# Fitting an antibody to the helix and sheet of SepF

A surface that mixes oily and polar side chains sets a binder two competing tasks. It must shield the hydrophobic groups from water, yet any polar group it buries along the way needs a new partner. The site considered here, on the archaeal cell division protein SepF, is such a surface: a helix bearing leucines, glutamates, a glutamine and a histidine lies beside hydrophobic strand residues and a polar loop.

Target sequence: MVANSPQMRRIPDEQFFDLRNWSADKAEDYGEKASMLVHTMMLSKAEQVNQITTELHDGNIILIDFTPLTSDQETLHKILAELERAVADVDGDLVGVSQKWIVITPKSVRVSRKKLAL

Starting antibody Fv: VH: QVQLVQSGAEVKKPGASVKVSCKAFGYTSTTLLMHWVRQAPGQGLEWVGWILPVLGITNYAQKFQGRVTMTRDTSISTAYMELSRLRSDDTAVYYCARLSYDSLALAIWGQGTMVTVSS VL: DIQMTQSPSSVSASVGDRVTIACRASESISDKLNWYQQRPGKAPQLLIYAADNLESGVPSRFSGSGSGTDFTLTINSLQPEDFATYYCQQDRSTPYTFGGGTKLEIK

Residues are numbered sequentially along each chain, not by an antibody scheme. All structures and effects on binding described here come from computation rather than experiment. Each mutant is compared with its parent, the best design up to that point.

In the starting model, heavy-chain Ser29, Thr31 and Tyr101 form hydrogen bonds with target Glu84 at one end of the helix. At the other end, heavy-chain Trp50 and light-chain Tyr96 bond to target Gln73, and light-chain Lys32 forms a salt bridge with target Glu74. Between them, heavy-chain Leu33 and Leu99 rest against target His77, while heavy-chain Leu55 reaches beyond the helix to target Phe66 and Ile102.

## The rim of the site

Heavy-chain Y27N + I57L ranks about level with the parent. Tyr27, in CDR-H1, only grazes target Glu84, and asparagine makes no lasting contact. In CDR-H2, position 57 exchanges a faint touch on target Gln99 for contact with target Thr70. Neither original side chain appears to contribute much in this model, and the parent is kept.

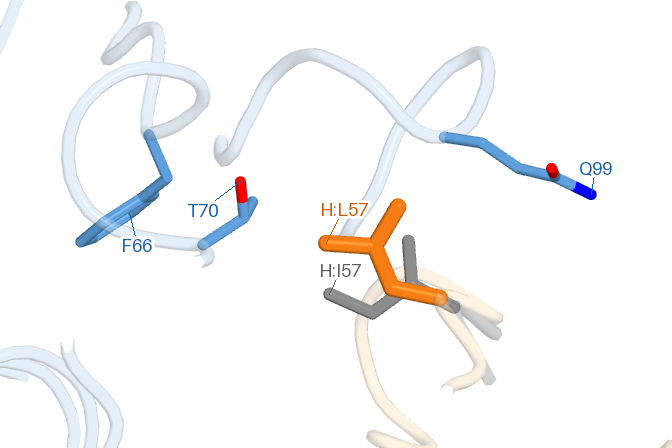
Heavy-chain I57L is shown with the old side chain in gray, the new one in orange, and target Phe66, Thr70 and Gln99 in blue. Throughout, dashed lines are the polar contacts of just the one model drawn; the text counts only contacts that most of the models share.

The mutant heavy-chain S29D + light-chain T94V ranks lower and is dropped. In the parent, Ser29 bonds to target Glu84, and Thr94 of CDR-L3 brushes target Gln73. The mutant cannot be placed reliably on the target, so its contacts are unknown. Repulsion between the new aspartate and Glu84 is a plausible cause, although the valine may also contribute.

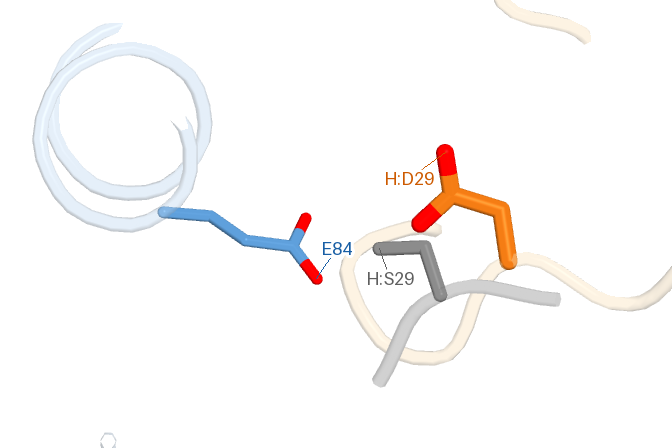
Heavy-chain S29D is shown beside target Glu84.

With heavy-chain I57V alone, the ranking is essentially unchanged. Valine, one carbon shorter than isoleucine, keeps the glancing contact with target Gln99 and also skims target Phe66. The missing carbon seems to matter little, and the starting design remains the parent.

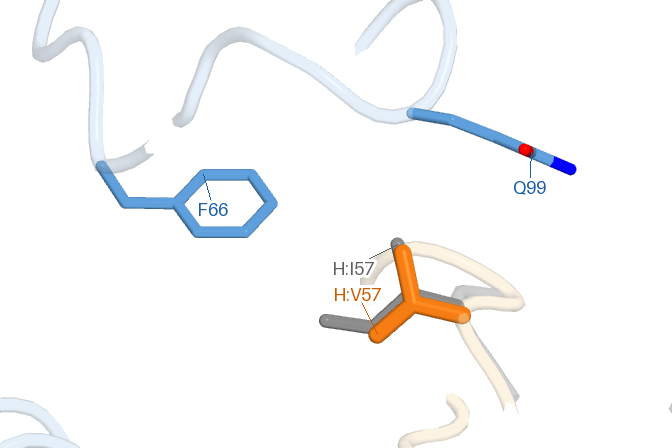
Heavy-chain I57V appears with target Phe66 and Gln99.

## The helix face and the neighboring sheet

Heavy-chain L33W + L55F ranks far higher and becomes the parent. In CDR-H1, Leu33 meets only target His77, whereas tryptophan spans Gln73, Leu76 and His77. In CDR-H2, phenylalanine retains the contacts of Leu55 with target Phe66 and Ile102 and extends to Gln99, Lys100 and Trp101.

The surroundings adjust as well. Heavy-chain Leu32 now meets target Leu80 and Ala81, and heavy-chain Ser100 gains a backbone hydrogen bond to target His77, while heavy-chain Thr31, Trp50 and Leu52 each give up some packing. Broad aromatic rings probably cover these surfaces more fully than leucine can, including the carbon stems of polar side chains. Because the two substitutions arrive together, their shares of the gain are unknown.

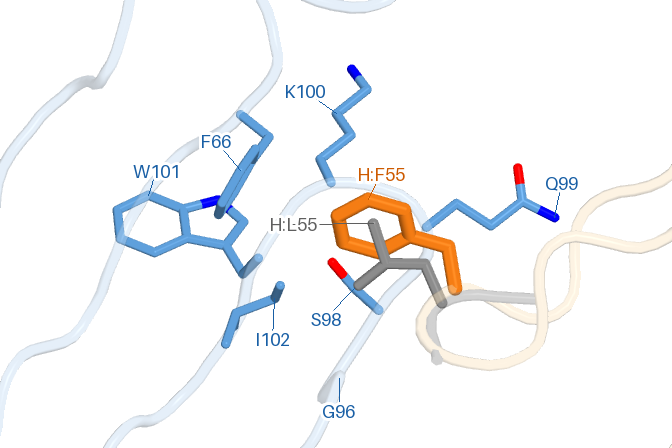
Heavy-chain L55F is drawn among target residues including Phe66, Gln99, Lys100, Trp101 and Ile102.

Heavy-chain T31R ranks far below this new parent and is discarded. Threonine lies against target Leu80 while bonding to Glu84, and the arginine mutant yields no dependable arrangement of the complex. Although arginine could in principle pair with the glutamate, its long, charged side chain may not fit a position so close to Leu80.

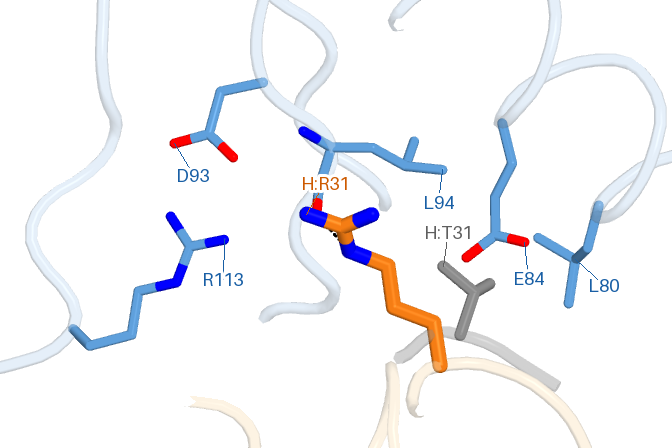
Heavy-chain T31R is shown with target Leu80, Glu84, Asp93, Leu94 and Arg113.

The pair heavy-chain L32I + L104K ranks far lower, leaving the parent in place. Leu32 normally contacts target Leu80 and Ala81, and Leu104 of CDR-H3 contacts target Glu74 and His77. Again the mutant has no trustworthy model. Isoleucine branches closer to the backbone and might disturb CDR-H1, while lysine puts a charge where a hydrocarbon lay against the helix. Either could be responsible.

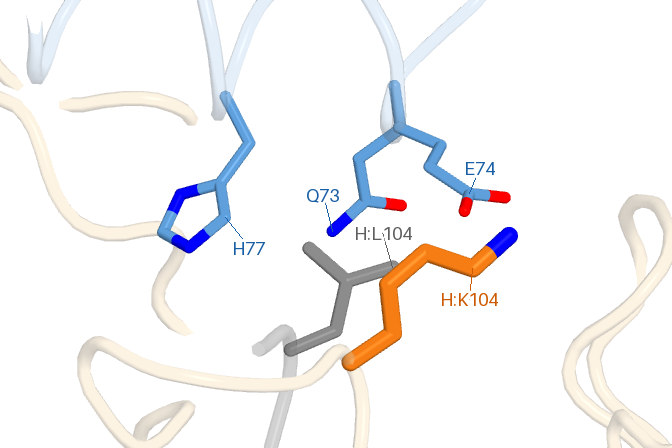
Heavy-chain L104K appears beside target Gln73, Glu74 and His77.

Heavy-chain I57T ranks alongside the parent and is not adopted. Isoleucine now rests on target Gln99, and threonine does the same. Since leucine, valine and threonine are all tolerated, position 57 appears undemanding among side chains of modest size.

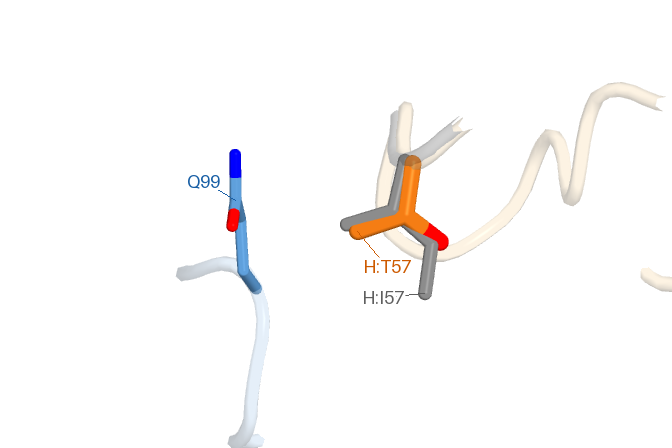
Heavy-chain I57T is drawn next to target Gln99.

## Along the helix from Gln73 to Glu84

Combining heavy-chain T31V + light-chain Y96T gives a mutant that ranks higher, and both substitutions are carried forward. Valine replaces the hydroxyl of Thr31 with a methyl group, giving up the hydrogen bond to target Glu84 but fitting against Leu80, Glu84 and Leu94. In CDR-L3, the bond from Tyr96 to target Gln73 disappears, and threonine makes no steady contact.

A design can therefore lose hydrogen bonds and still improve in predicted binding. One reading is that position 31 suits a nonpolar group, since Glu84 has other partners, but removal of the bulky tyrosine could also supply the gain.

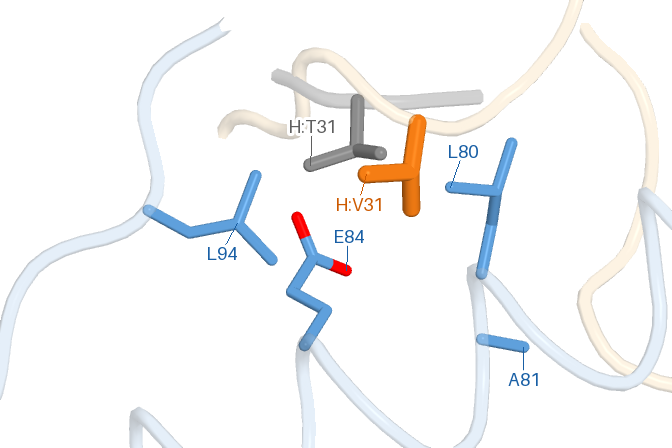
Heavy-chain T31V is shown with target Leu80, Ala81, Glu84 and Leu94.

Heavy-chain L32D + L52Y falls far lower in the ranking and is set aside. Leu32 touches target His77 in this parent, whereas aspartate has no stable contact. Tyrosine at position 52 meets target Leu80 as leucine did, but the antibody shifts. Heavy-chain Val31 loses target Leu80 and Leu94, heavy-chain Val54 loses target Ile102, and heavy-chain Phe55 and Ile57 pick up new neighbors. The added charge, the larger ring or both may force a less favorable fit.

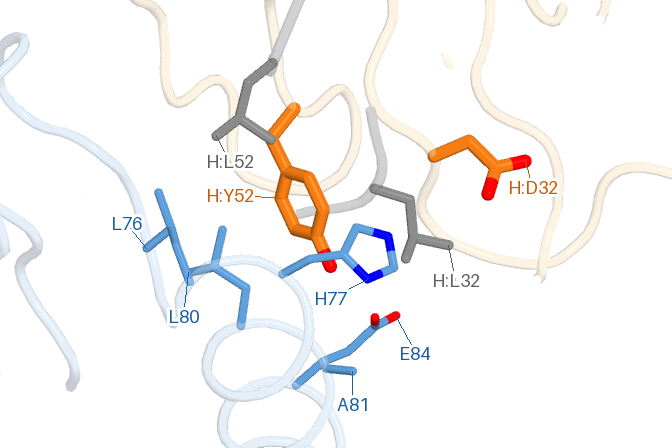
Heavy-chain L32D + L52Y is drawn with target Leu76, His77, Leu80, Ala81 and Glu84.

The single substitution heavy-chain L99T, in CDR-H3, ranks higher and gives the new parent. Leu99 contacts target His77, but threonine has no persistent contact with the target. Heavy-chain Trp50 and Leu104 gain packing against target Gln73. Meanwhile, Leu104 leaves target Glu74, and heavy-chain Ser100 and Ser103 lose backbone hydrogen bonds to His77. These exchanges do not clearly explain the gain, though a smaller residue may let neighboring side chains settle differently.

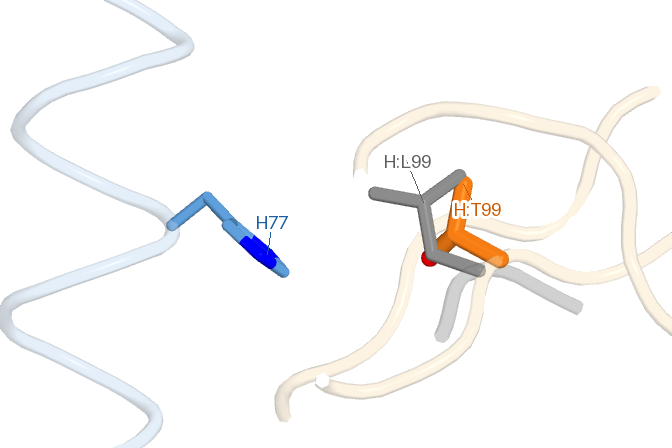
Heavy-chain L99T appears with target His77.

With heavy-chain Y101R, the design ranks far lower, so tyrosine stays. This CDR-H3 residue lies across target Ala81 and Glu84, hydrogen bonds to Glu84, and makes a backbone hydrogen bond with His77. Arginine forms a salt bridge to Glu84 and bonds to the backbone of Ala81, and heavy-chain Ser100 regains its bond to His77. However, the new positive charge also approaches target Arg85. Repulsion and the loss of ring packing probably outweigh the salt bridge.

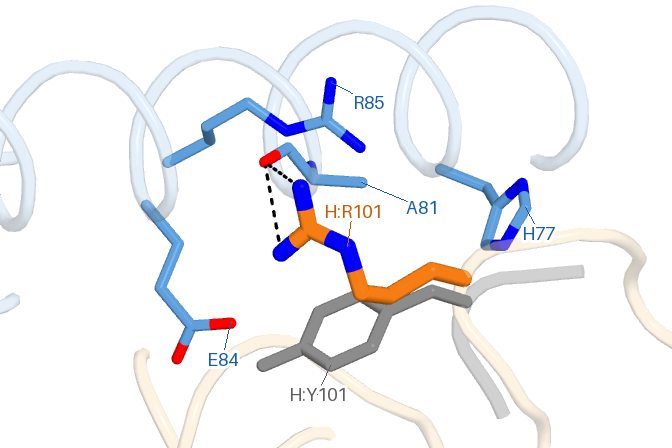
Heavy-chain Y101R is shown with target His77, Ala81, Glu84 and Arg85.

Heavy-chain V31I makes no appreciable difference to the ranking. Isoleucine keeps the contacts with target Leu80 and Glu84 and trades Leu94 for Ala81. Both branched, nonpolar side chains seem to serve here, and valine is retained.

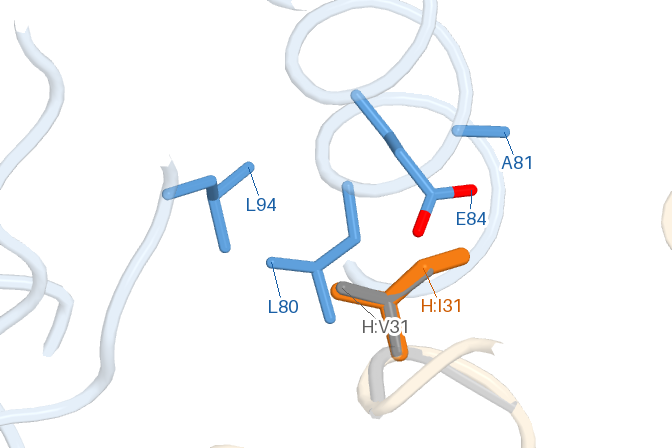
Heavy-chain V31I is drawn beside target Leu80, Ala81, Glu84 and Leu94.

The mutant heavy-chain V31T + W33H ranks lower and is not kept. Threonine restores the hydrogen bond to target Glu84 but loses Leu94. Histidine bonds to target Gln73 in place of tryptophan's broad contact with Gln73, Leu76 and His77. Elsewhere, heavy-chain Leu52 reaches Leu76 and heavy-chain Ser100 and Ser103 recover their bonds to His77, while light-chain Thr94 loses a bond to Gln73. The added hydrogen bonds apparently fail to repay the lost packing, although the cost cannot be assigned to either substitution alone.

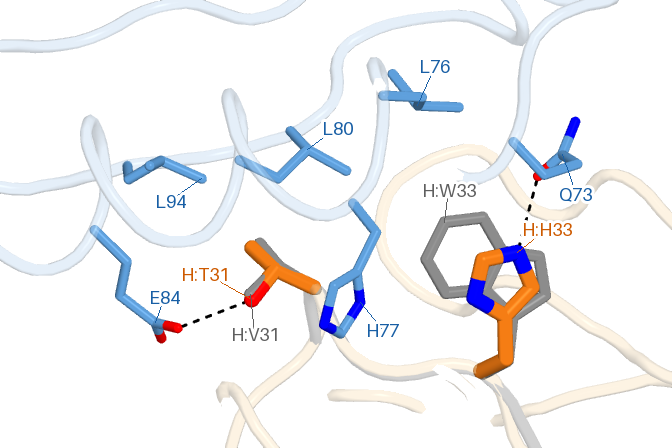
Heavy-chain V31T + W33H appears with target Gln73, Leu76, His77, Leu80, Glu84 and Leu94.

## The strand surface at Ile102

Heavy-chain V54N + D102Y ranks far lower than the parent, which is retained. Val54, in CDR-H2, sits against target Ile102, and Asp102, in CDR-H3, only brushes target His77. Neither replacement holds a steady contact. The antibody moves, separating heavy-chain Phe55 from target Phe66 and Gln99, and heavy-chain Val31 from target Glu84. A polar amide plausibly suits the hydrophobic strand poorly, but the new tyrosine could also disturb CDR-H3.

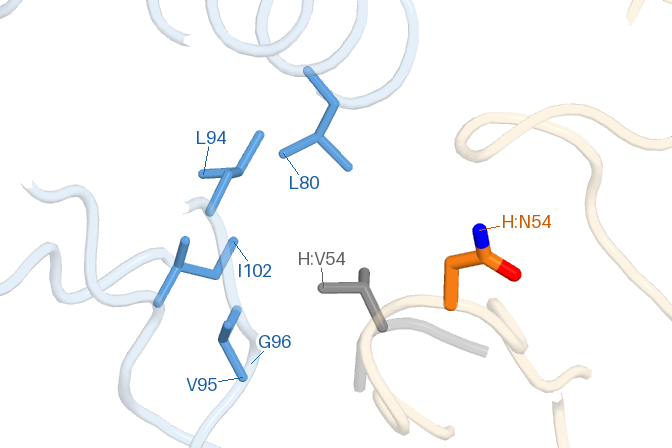
Heavy-chain V54N is shown with target Leu80, Leu94, Val95, Gly96 and Ile102.

## The interface as a whole

The best design carries heavy-chain T31V + L33W + L55F + L99T and light-chain Y96T. It ranks far higher than the starting antibody, and its interface is predicted with confidence.

Final sequence: VH: QVQLVQSGAEVKKPGASVKVSCKAFGYTSTVLWMHWVRQAPGQGLEWVGWILPVFGITNYAQKFQGRVTMTRDTSISTAYMELSRLRSDDTAVYYCARTSYDSLALAIWGQGTMVTVSS VL: DIQMTQSPSSVSASVGDRVTIACRASESISDKLNWYQQRPGKAPQLLIYAADNLESGVPSRFSGSGSGTDFTLTINSLQPEDFATYYCQQDRSTPTTFGGGTKLEIK

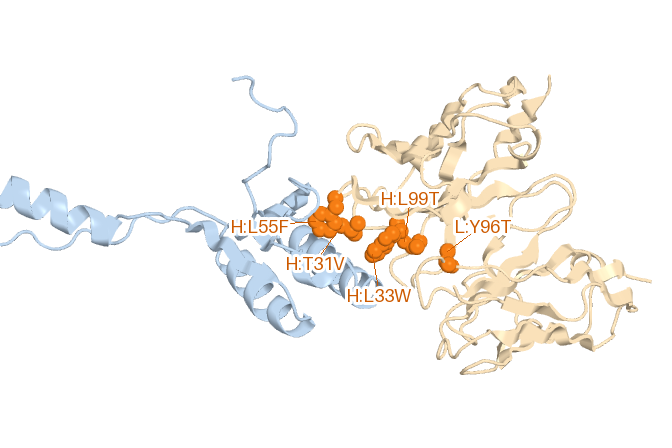
The final complex is shown with the target in pale blue, the antibody in pale orange, and side chains that differ from the start as orange spheres.

The predictions favor broad aromatic coverage of this site. Heavy-chain Trp33 spans the target helix from Gln73 to His77, heavy-chain Tyr101 covers Ala81 and Glu84, and heavy-chain Phe55 covers Phe66 and the stretch from Gln99 to Ile102. Compact side chains suit the nearby heavy-chain positions: valine or isoleucine at 31, valine at 54, and threonine in preference to leucine at 99. Heavy-chain position 57 allows more latitude.

The favored design keeps polar partners at both ends of the helix. Heavy-chain Tyr27, Ser29 and Tyr101 bond to target Glu84, light-chain Thr94 bonds to target Gln73, and light-chain Lys32 pairs with target Glu74.

The predictions disfavor arginine at heavy-chain positions 31 and 101, despite the nearby glutamate. Paired substitutions argue, less directly, against new charges at heavy-chain positions 29, 32 and 104, a polar residue at 54, and histidine in place of Trp33. On this surface, a new hydrogen bond or salt bridge is not expected to help if it costs close nonpolar packing.